A phenylalanine set among arginines is the most distinctive feature of the surface targeted here, a loop on a bacterial PilZ domain-containing protein. PilZ domains are best known as receptors for the bacterial messenger cyclic di-GMP. The binder is a minibinder of 82 residues, built from a three-stranded sheet and two main helices. Structures and outcomes alike come from a prediction model's judgement of the interface, and no experiment has confirmed any of them.

Target sequence: MDLLKIMRRLFRPRMNPRFYVDKGVFVVVEPYTIEGRKVQMLDISEGGCAFIYSGSKEELEESGILSLQYKDIPYLERVEFVTKSDNLLSVTKDKKEQLRRRSVEFKWLGVFDRKKLKSFIKRNVVGRVS

Starting binder sequence: DEIDFDNPELVGAYVDIDKDKIRLFFDFVSKTPDGQDYEANITFPKSQKEEAIEFIQGMMDLFKDNPKGLEELKRLLKQVEQ

Predicted complex (target, then binder):
Amino acid sequence: MDLLKIMRRLFRPRMNPRFYVDKGVFVVVEPYTIEGRKVQMLDISEGGCAFIYSGSKEELEESGILSLQYKDIPYLERVEFVTKSDNLLSVTKDKKEQLRRRSVEFKWLGVFDRKKLKSFIKRNVVGRVS
Amino acid sequence: DEIDFDNPELVGAYVDIDKDKIRLFFDFVSKTPDGQDYEANITFPKSQKEEAIEFIQGMMDLFKDNPKGLEELKRLLKQVEQ
């Protein structure tokens, strides 16, 4: 089996580069519900972001509303998202708690929200994902 | 058109397992700021868990000289084997 050829056929170019973010950068998933959750953002691009959370993947909806914050200061609110992937990172020794990574795409953003997102990225990134 | 596995670099490897499928995801980033990043994914039915493991092991051999990528692949393998 020629693994290199298989991998080359599976490659898809990314439209937007991703950037690691400062530890003070958070996502609030479903901020307008009782189940709203503040989670640690890992990386962000103009098209979406990834965050880490504890729990099962069924605890978060596949699509919904999120907001982006820095140290409890909201920068971008009411962002519609859809889930691109949700992956297991680790399980605690007692196998009761999962640490998961969720990657989401931002749905339709207006002109002002796109400008806010670009500014948010410039202010809060610590380096390109590498 | 041939992609050099030294650029872009493998930097992330992840799995999503549901009742029917094992989905593997791989992130590749360019070493240069202007370079093109890539992502790849492959799906195995759960009945082909051994094939998924063999694929990951082949990736580990292919990326043995890429420490970050190899670390991601080792973690991915443990998760699939569980």

The phenylalanine is the target's F11, and R12, P13 and R14 follow it. In the starting model, binder residues F5, F28, Y38 and A40 gather around F11, while strand 3 of the binder runs along the loop, its D37 and E39 pairing through the backbone with the target's R14 and R12. Acidic binder side chains face basic target ones: D16 meets K57, D27 meets R18, D37 meets R128, and E39 meets both R14 and K84. Helix 1 of the binder sets F55, M59 and L62 against the target's L3, L4 and M7. At the far edge, strand 1 and helix 2 of the binder reach the target strand that holds N87, L88 and L89. The starting design is the first lead, and each trial is compared with the current lead.

## Trial 1: L10V

L10 sits in strand 1 of the binder and has no steady contact with the target. The mutation to valine trims a hydrophobic side chain while keeping its character. It is binding to the target that is assessed for the L10V variant, and the variant is predicted to bind less strongly than the current lead, which therefore stays unchanged. V10 is not placed with confidence. Since L10 does not touch the target to begin with, the contacts leave this result unexplained.

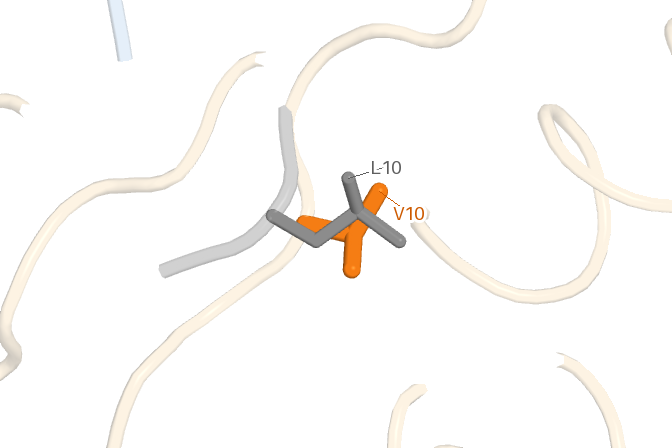
Close-up of L10V, with the old side chain in gray and the new one in orange; no target residue, which would be blue, is close enough to be drawn. Dashes in these pictures mark polar contacts in a single prediction; the text follows the consensus of the predictions, so the two can differ.

## Trial 2: D1S and V11T

D1, at the binder's start, touches nothing steadily. V11, in strand 1, lies against the target's S130. Two mutations are made together: D1S and V11T. Relative to the current lead, the pair seems, by prediction, to leave complex formation with the target essentially unaffected, and neither mutation is carried forward. S1 still makes no steady contact, and T11 keeps its place against S130, plausibly because threonine is close to valine in size. Some contacts elsewhere disappear: Y14 leaves L89, and the side chains of K68 and Q79 lose hydrogen bonds to the backbone of S130 and L89 respectively.

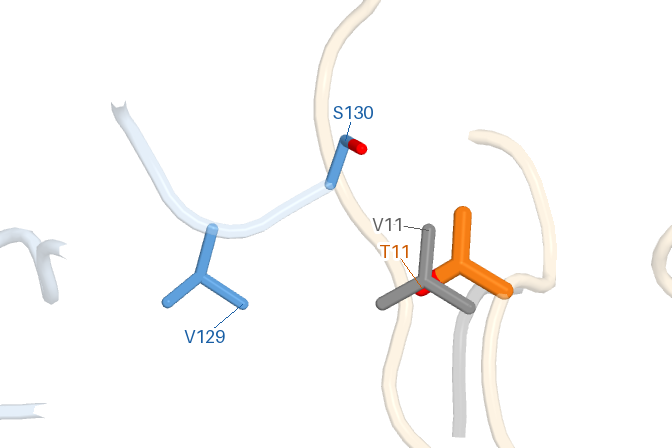
Close-up of V11T, with the target's V129 and S130.

## Trial 3: E39P

E39 lies in the middle of the binder's strand 3. Its backbone pairs with that of the target's R12, and its carboxylate forms salt bridges with R14 and K84 while the side chain also rests against R14. The mutation is to proline. Incorporating E39P is predicted to reduce affinity by a large margin, and the current lead keeps its glutamate. The model gives P39 no reliable position, so its new contacts cannot be read. A likely reason is that proline has no charge to offer two basic residues and is poorly suited to a paired strand.

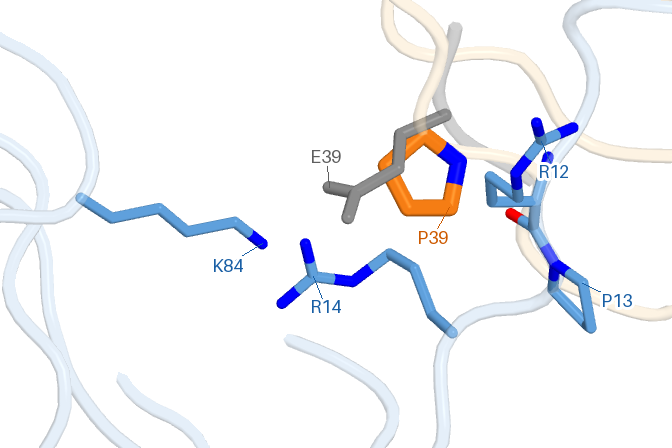
Close-up of E39P, laid onto the earlier design's pose, with the target's R12, P13, R14 and K84.

## Trial 4: E2D, I3E, D27W and F28M

Four mutations come together. In the binder's leading loop, E2 has no steady contact and I3 only grazes the target's R8. In strand 2, D27 forms a salt bridge with R18, and F28 nestles against M7 and F11. The changes are E2D, I3E, D27W and F28M. The combined variant, modelled in complex with the target, is seemingly a weaker binder than the current lead, which stays as it is.

W27 now lies against R18, Y20 and D43, while M28 keeps F11 but loses M7. D2 and E3 gain nothing steady. Elsewhere F5 reaches R8, V11 reaches V129 and F26 reaches F11, but the backbone hydrogen bond from P33 to R128 is gone. Losing the negative charge opposite R18 may contribute, though the four mutations cannot be separated.

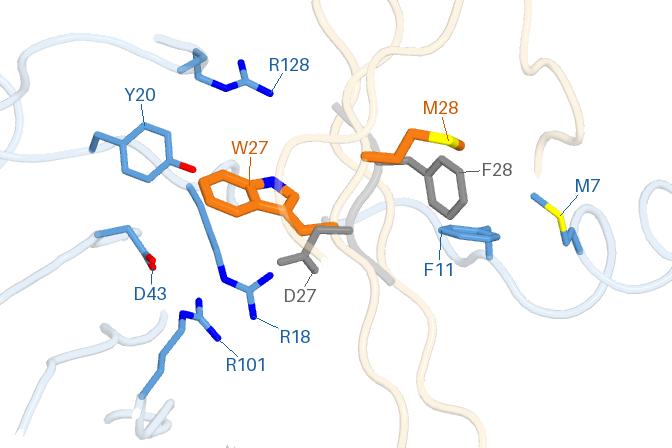
Close-up of D27W and F28M, with the target's M7, F11, R18, Y20, D43, R101 and R128.

## Trial 5: D1S, G35K, D37Q and Q79L

D1 is again free of steady contact, and G35, in the loop before strand 3, just brushes the target's R128. D37 pairs through its backbone with R14, rests on that residue, and forms a salt bridge with R128. In helix 2, the side chain of Q79 hydrogen-bonds to the backbone of L88 and L89. The mutations are D1S, G35K, D37Q and Q79L. It is binding to the target that is assessed for this variant, and it is predicted to bind more strongly than the current lead. All four mutations are carried forward.

K35 forms a backbone hydrogen bond to R128 and lies against it. Q37 keeps the pairing with R14, adds contact with P17, and its side chain hydrogen-bonds to the backbone of R18. L79 sits against L88 and L89, a match of hydrophobic side chains that may help. P33 loses its bond to R128 and Q36 its contact with P13. The gain belongs to the set, since no single mutation is isolated.

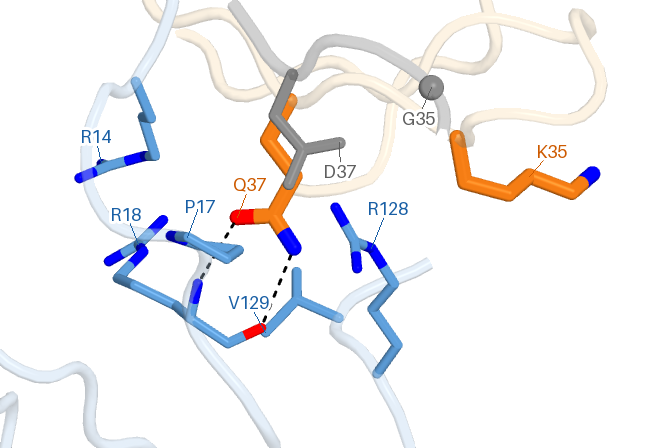
Close-up of D37Q and G35K, with the target's R14, P17, R18, R128 and V129.

## Trial 6: N41P

N41, in strand 3 of the binder, comes only marginally near the target's L10. The mutation puts proline there. Relative to the current lead, N41P seems, by prediction, to disfavor complex formation with the target, and N41 is retained. P41 actually gains a contact with R12, while F25 lets go of S85. The extra contact does not pay off in the model, perhaps because proline fits poorly within a strand.

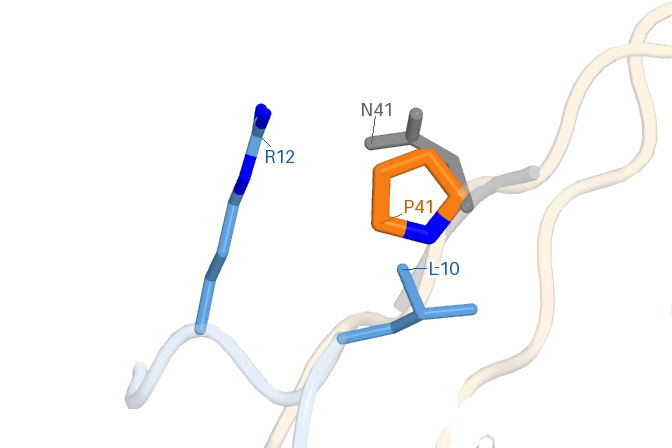
Close-up of N41P, with the target's L10 and R12.

## Trial 7: Q37W

Q37, which entered with trial 5, pairs through its backbone with the target's R14, rests on R14 and P17, and sends its side chain to the backbone of R18. Here it is exchanged for tryptophan. Incorporating Q37W is predicted to reduce affinity greatly, so the current lead keeps glutamine. W37 has no trustworthy placement. The likely problem is size: tryptophan is far bulkier than glutamine, and much less polar, at a position that makes close polar contacts.

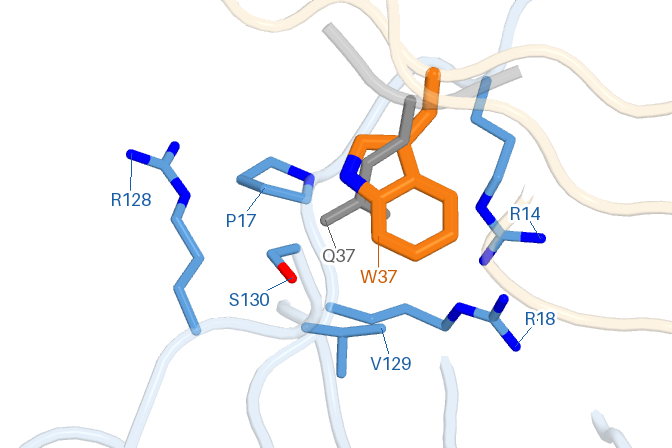
Close-up of Q37W, with the target's R14, P17, R18, R128, V129 and S130.

## Trial 8: E2R and K35L

E2 still makes no steady contact. K35 hydrogen-bonds through its backbone to the target's R128 and lies against that residue. The mutations are E2R, which reverses a charge, and K35L, which removes one. The double variant, modelled in complex with the target, is seemingly about the same as the current lead, and neither mutation is adopted. R2 stays clear of the target, and L35 preserves both contacts with R128. That fits the chemistry, since a backbone hydrogen bond does not require a charged side chain.

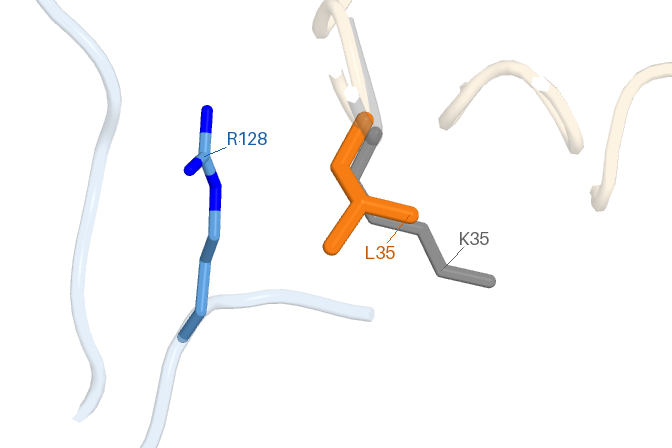
Close-up of K35L, with the target's R128.

## Trial 9: I3V, L10V, V11T and R75K

In the current lead, I3 lies against the target's F11, L10 makes no steady contact, V11 touches S130, and the side chain of R75 in helix 2 hydrogen-bonds to the backbone of L89. All four change conservatively: I3V, L10V, V11T and R75K. It is binding to the target that is assessed for this variant, and it is predicted to bind about as strongly as the current lead, which remains in place. V3 only skims R8 and F11, V10 is still without a partner, T11 holds on to S130, and K75 loses the bond to L89. The small changes in side-chain size and the preserved charge at position 75 may explain the tolerance. L10V, unfavorable by itself in trial 1, shows no net cost in this company.

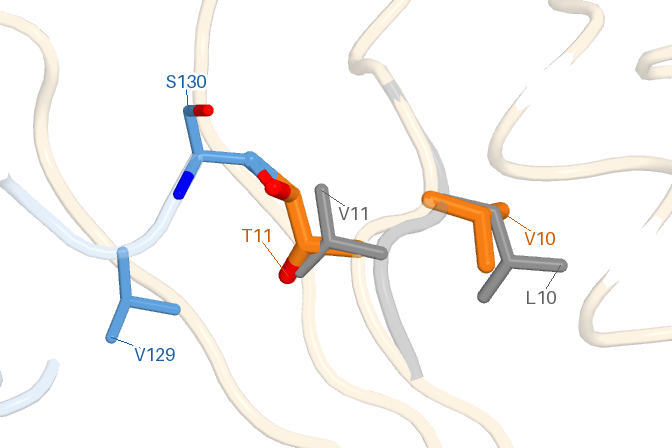
Close-up of V11T and L10V, with the target's V129 and S130.

## Trial 10: F25Q and P67K

F25, in strand 2, rests against the target's S85 and N87, both polar. P67, near helix 2, has no steady contact. The mutations are F25Q and P67K. Relative to the current lead, the pair seems, by prediction, to favor complex formation with the target, and both mutations are carried forward. Q25 now hydrogen-bonds to N87, and the neighboring binder residue R23 gains a hydrogen bond to N87 as well. K67 remains without a steady contact. Meeting a polar asparagine with a polar side chain is a plausible reason, although P67K cannot be excluded as a contributor.

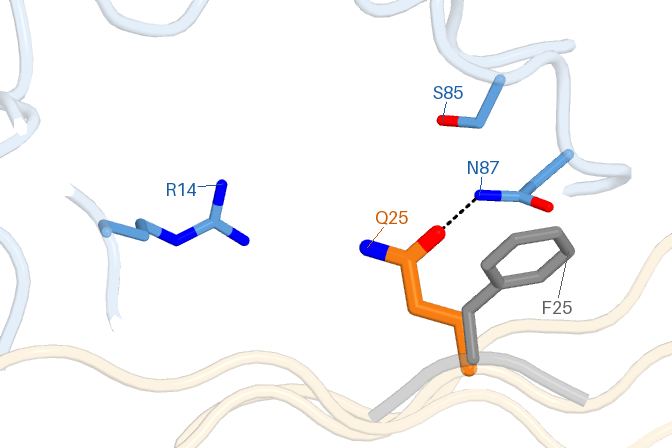
Close-up of F25Q, with the target's R14, S85 and N87.

## Trial 11: D16L, F55M, L62H and R75Y

D16, in strand 1, forms salt bridges with the target's K57 and R100. On helix 1, F55 lies against L3 and M7, and L62 against L4. R75 hovers at the edge of L88 and L89. The mutations are D16L, F55M, L62H and R75Y. Incorporating all four is predicted to reduce affinity, and none is kept.

L16 turns to K84 and S85, M55 and H62 keep the contacts of their predecessors, and the side chain of Y75 hydrogen-bonds to the backbone of L88 and L89. The backbone pairing of V15 shifts from L88 to D86 and N87, and I17 gains a backbone bond to K57. Y14 loses L89, and R23 loses N87. Leucine's lack of charge opposite K57 and R100 is a likely factor, but the set does not isolate it.

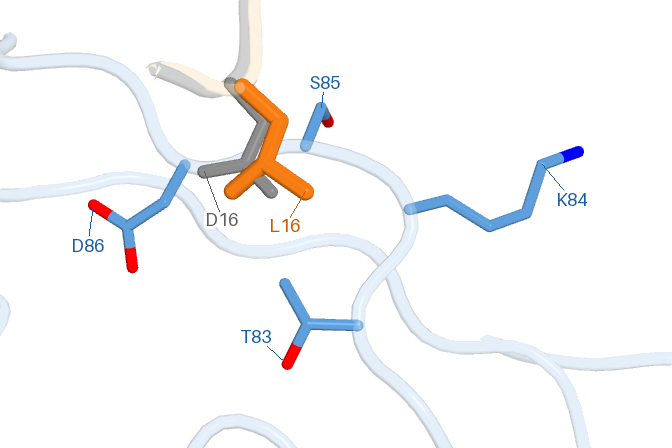
Close-up of D16L, with the old binder laid onto the new pose and the target's T83, K84, S85 and D86.

## Trial 12: F5Y and Q37N

F5, in the leading loop, is surrounded by the target's L4, M7, R8 and F11. Q37 pairs with R14, touches P17, and hydrogen-bonds through its side chain to the backbone of R18 and V129. The mutations are F5Y and Q37N. The variant, modelled in complex with the target, is seemingly a much weaker binder than the current lead, which is unchanged. Y5 keeps R8 and F11, with a new backbone hydrogen bond to R8, but loses L4 and M7. N37 keeps only its pairing and contact with R14. K68 also loses its bond to the backbone of S130. Asparagine is shorter than glutamine, which may be why it misses R18 and V129; how much each mutation costs is unknown.

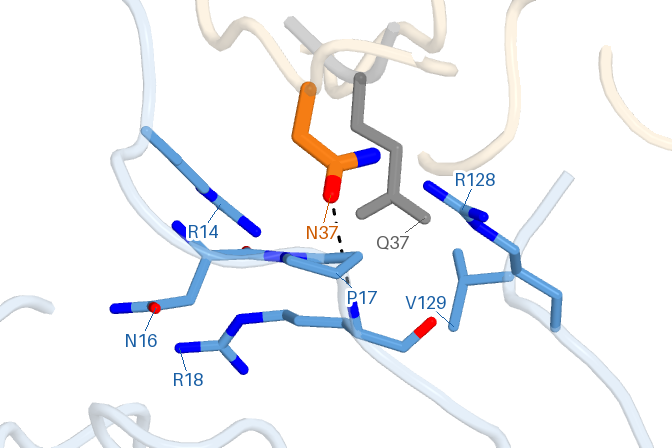
Close-up of Q37N, with the target's R14, N16, P17, R18, R128 and V129.

## Trial 13: R23Q, Q25L, Q36R and K68L

All four binder residues here make polar contacts. R23 and Q25 hydrogen-bond to the target's N87, Q36 reaches the backbone of R14 with its side chain, and K68 does the same to S130 while also bonding to Y20. The mutations are R23Q, Q25L, Q36R and K68L. It is binding to the target that is assessed for this variant, and it is predicted to bind less strongly than the current lead, which keeps all four original residues. Q23, R36 and L68 have no steady contact, and L25 merely skirts S85 and N87. K35 also loses its backbone bond to R128. The likely reason is the loss of several hydrogen bonds at once, two of them at positions where leucine's side chain cannot form any.

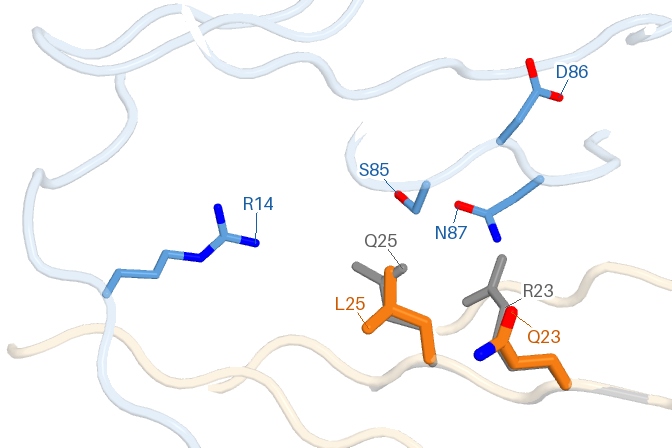
Close-up of Q25L and R23Q, with the target's R14, S85, D86 and N87.

## Trial 14: I3V and Q82E

I3 lies against the target's F11, and Q82, at the binder's very end, passes close to V91 and K95. The mutations are I3V and Q82E. Relative to the current lead, the pair seems, by prediction, to leave complex formation with the target largely unaffected, and it is not adopted. V3 now only brushes R8, and E82 has no steady contact. Both positions appear peripheral, so the small losses may carry little weight.

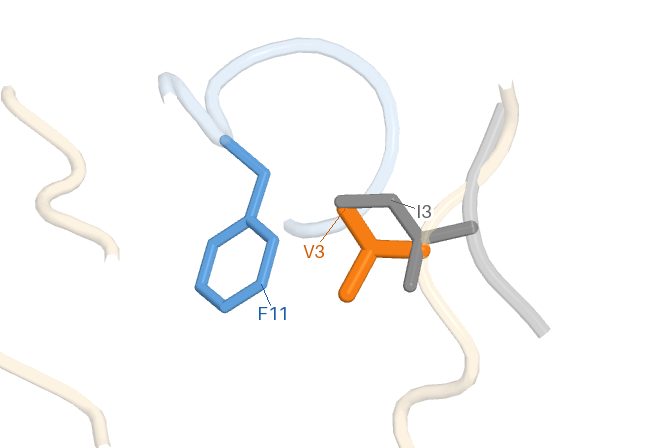
Close-up of I3V, with the target's F11.

## Trial 15: R23Y and Q37F

R23 hydrogen-bonds to the target's N87. Q37 again has its pairing with R14, its contact with P17 and its side-chain bonds to the backbone of R18 and V129. Both become aromatic: R23Y and Q37F. Incorporating the two is predicted to reduce affinity by a wide margin, and the current lead stands. Neither new side chain is placed reliably. Phenylalanine cannot replace the side-chain hydrogen bonds of Q37, a probable part of the cost, though R23Y may share in it.

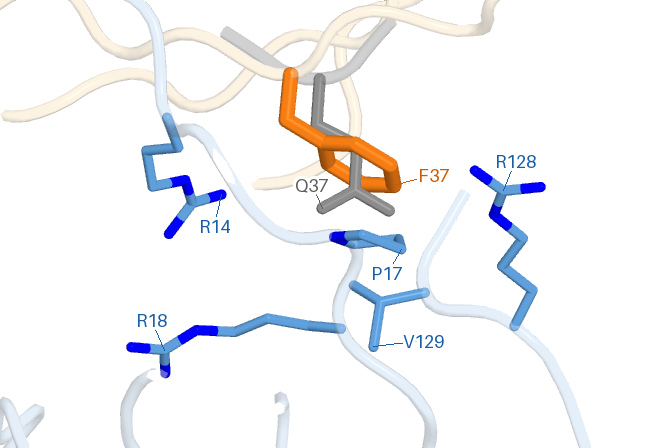
Close-up of Q37F, with the target's R14, P17, R18, R128 and V129.

## Trial 16: F5W, R23M, V29Y and E39M

F5 touches the target's L4, M7, R8 and F11; R23 bonds to N87; V29, in strand 2, sits against S130; and E39 pairs with R12 while forming salt bridges with R14 and K84. The mutations are F5W, R23M, V29Y and E39M. The variant, modelled in complex with the target, is seemingly a far weaker binder than the current lead, and nothing is carried forward.

W5 retains only F11, M23 has no steady partner, and Y29 just grazes R18 and Y20. M39 keeps the backbone pairing and leans on R14, but its salt bridges are gone. V11, Q25 and K35 also lose their contacts with S130, N87 and the backbone of R128. Methionine's missing charge at position 39 is one likely cause among several possible ones.

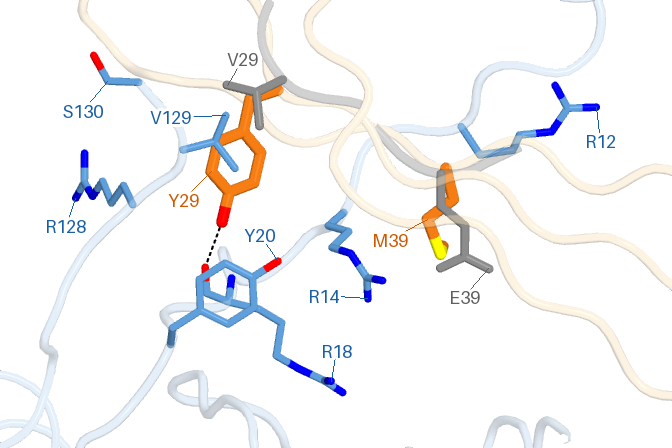
Close-up of E39M and V29Y, with the target's R12, R14, R18, Y20, R128, V129 and S130.

## Trial 17: E39Y and L79Y

E39 holds the same backbone pairing and salt bridges, and L79 lies against the target's L88, L89 and S90. Both become tyrosine: E39Y and L79Y. It is binding to the target that is assessed for this variant, and it is predicted to bind less strongly than the current lead, which keeps E39 and L79. Y39 retains the pairing with R12 and rests on R12 and R14. Y79 keeps L88 and S90 but loses L89. Q25 and K68 also lose their bonds to N87 and Y20. As an uncharged residue at neutral pH, tyrosine cannot replace glutamate's salt bridges, which may account for part of the result.

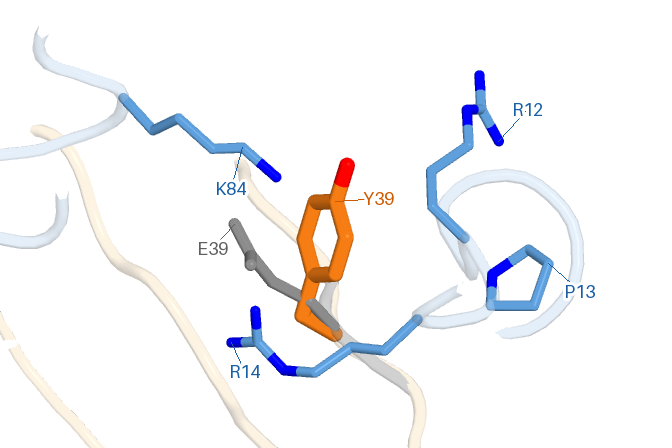
Close-up of E39Y, with the target's R12, P13, R14 and K84.

## Trial 18: F28L

F28, in strand 2, lies against the target's M7 and F11. This single mutation replaces its aromatic ring with the smaller leucine. Relative to the current lead, F28L seems, by prediction, to favor complex formation with the target, and it is carried forward. L28 keeps F11 but no longer touches M7. Fewer contacts do not explain a gain; a better fit for the smaller side chain is possible, but the contacts do not show it.

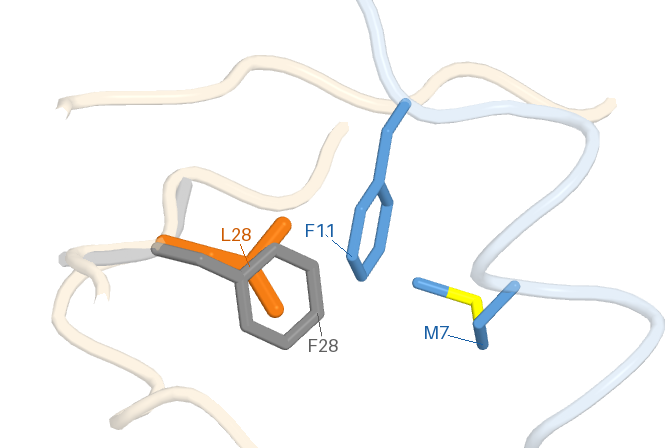
Close-up of F28L, with the target's M7 and F11.

## The final design

The best design overall is the lead after trial 18. It carries D1S, F25Q, F28L, G35K, D37Q, P67K and Q79L, and it is predicted to bind far more strongly than the starting design.

Final binder sequence: SEIDFDNPELVGAYVDIDKDKIRLQFDLVSKTPDKQQYEANITFPKSQKEEAIEFIQGMMDLFKDNKKGLEELKRLLKLVEQ

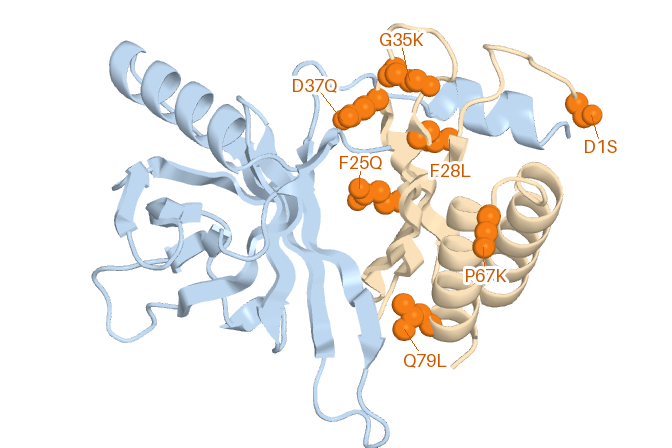
The whole final complex, with the target in pale blue, the binder in pale orange, and the side chains that differ from the start as orange spheres.

## What this target wants from a binder

The predictions favor a binder strand laid along the target's F11 to R14 loop, with negative charge where the target is basic. Position 39 is the clearest case. Glutamate there meets R14 and K84, and proline, methionine and tyrosine all accompany losses, although only proline is tested alone. D16, facing K57 and R100, appears to follow the same rule, with less certainty because its replacement came in a group.

Position 37 favors glutamine, long and polar enough to reach the backbone of R18 and V129. Tryptophan is strongly unfavorable by itself, and asparagine and phenylalanine appear in variants that fare just as badly. Near N87, the predictions favor polar side chains at positions 23 and 25.

Hydrophobic side chains suit the rest of the site: leucine at 79 against L88 and L89, leucine at 28 against F11, and F55, M59 and L62 against the target's L3, L4 and M7. Phenylalanine at position 5 is best left alone, since both variants that alter it do much worse, though always alongside other mutations.

Positions 1, 2, 3 and 82 look permissive, as do 11, where threonine serves about as well as valine, and 35, where leucine does about as well as lysine. Position 10 gives a mixed signal. What the predictions most clearly advise against is proline within strand 3, large aromatic side chains at position 37, and the loss of E39's charge.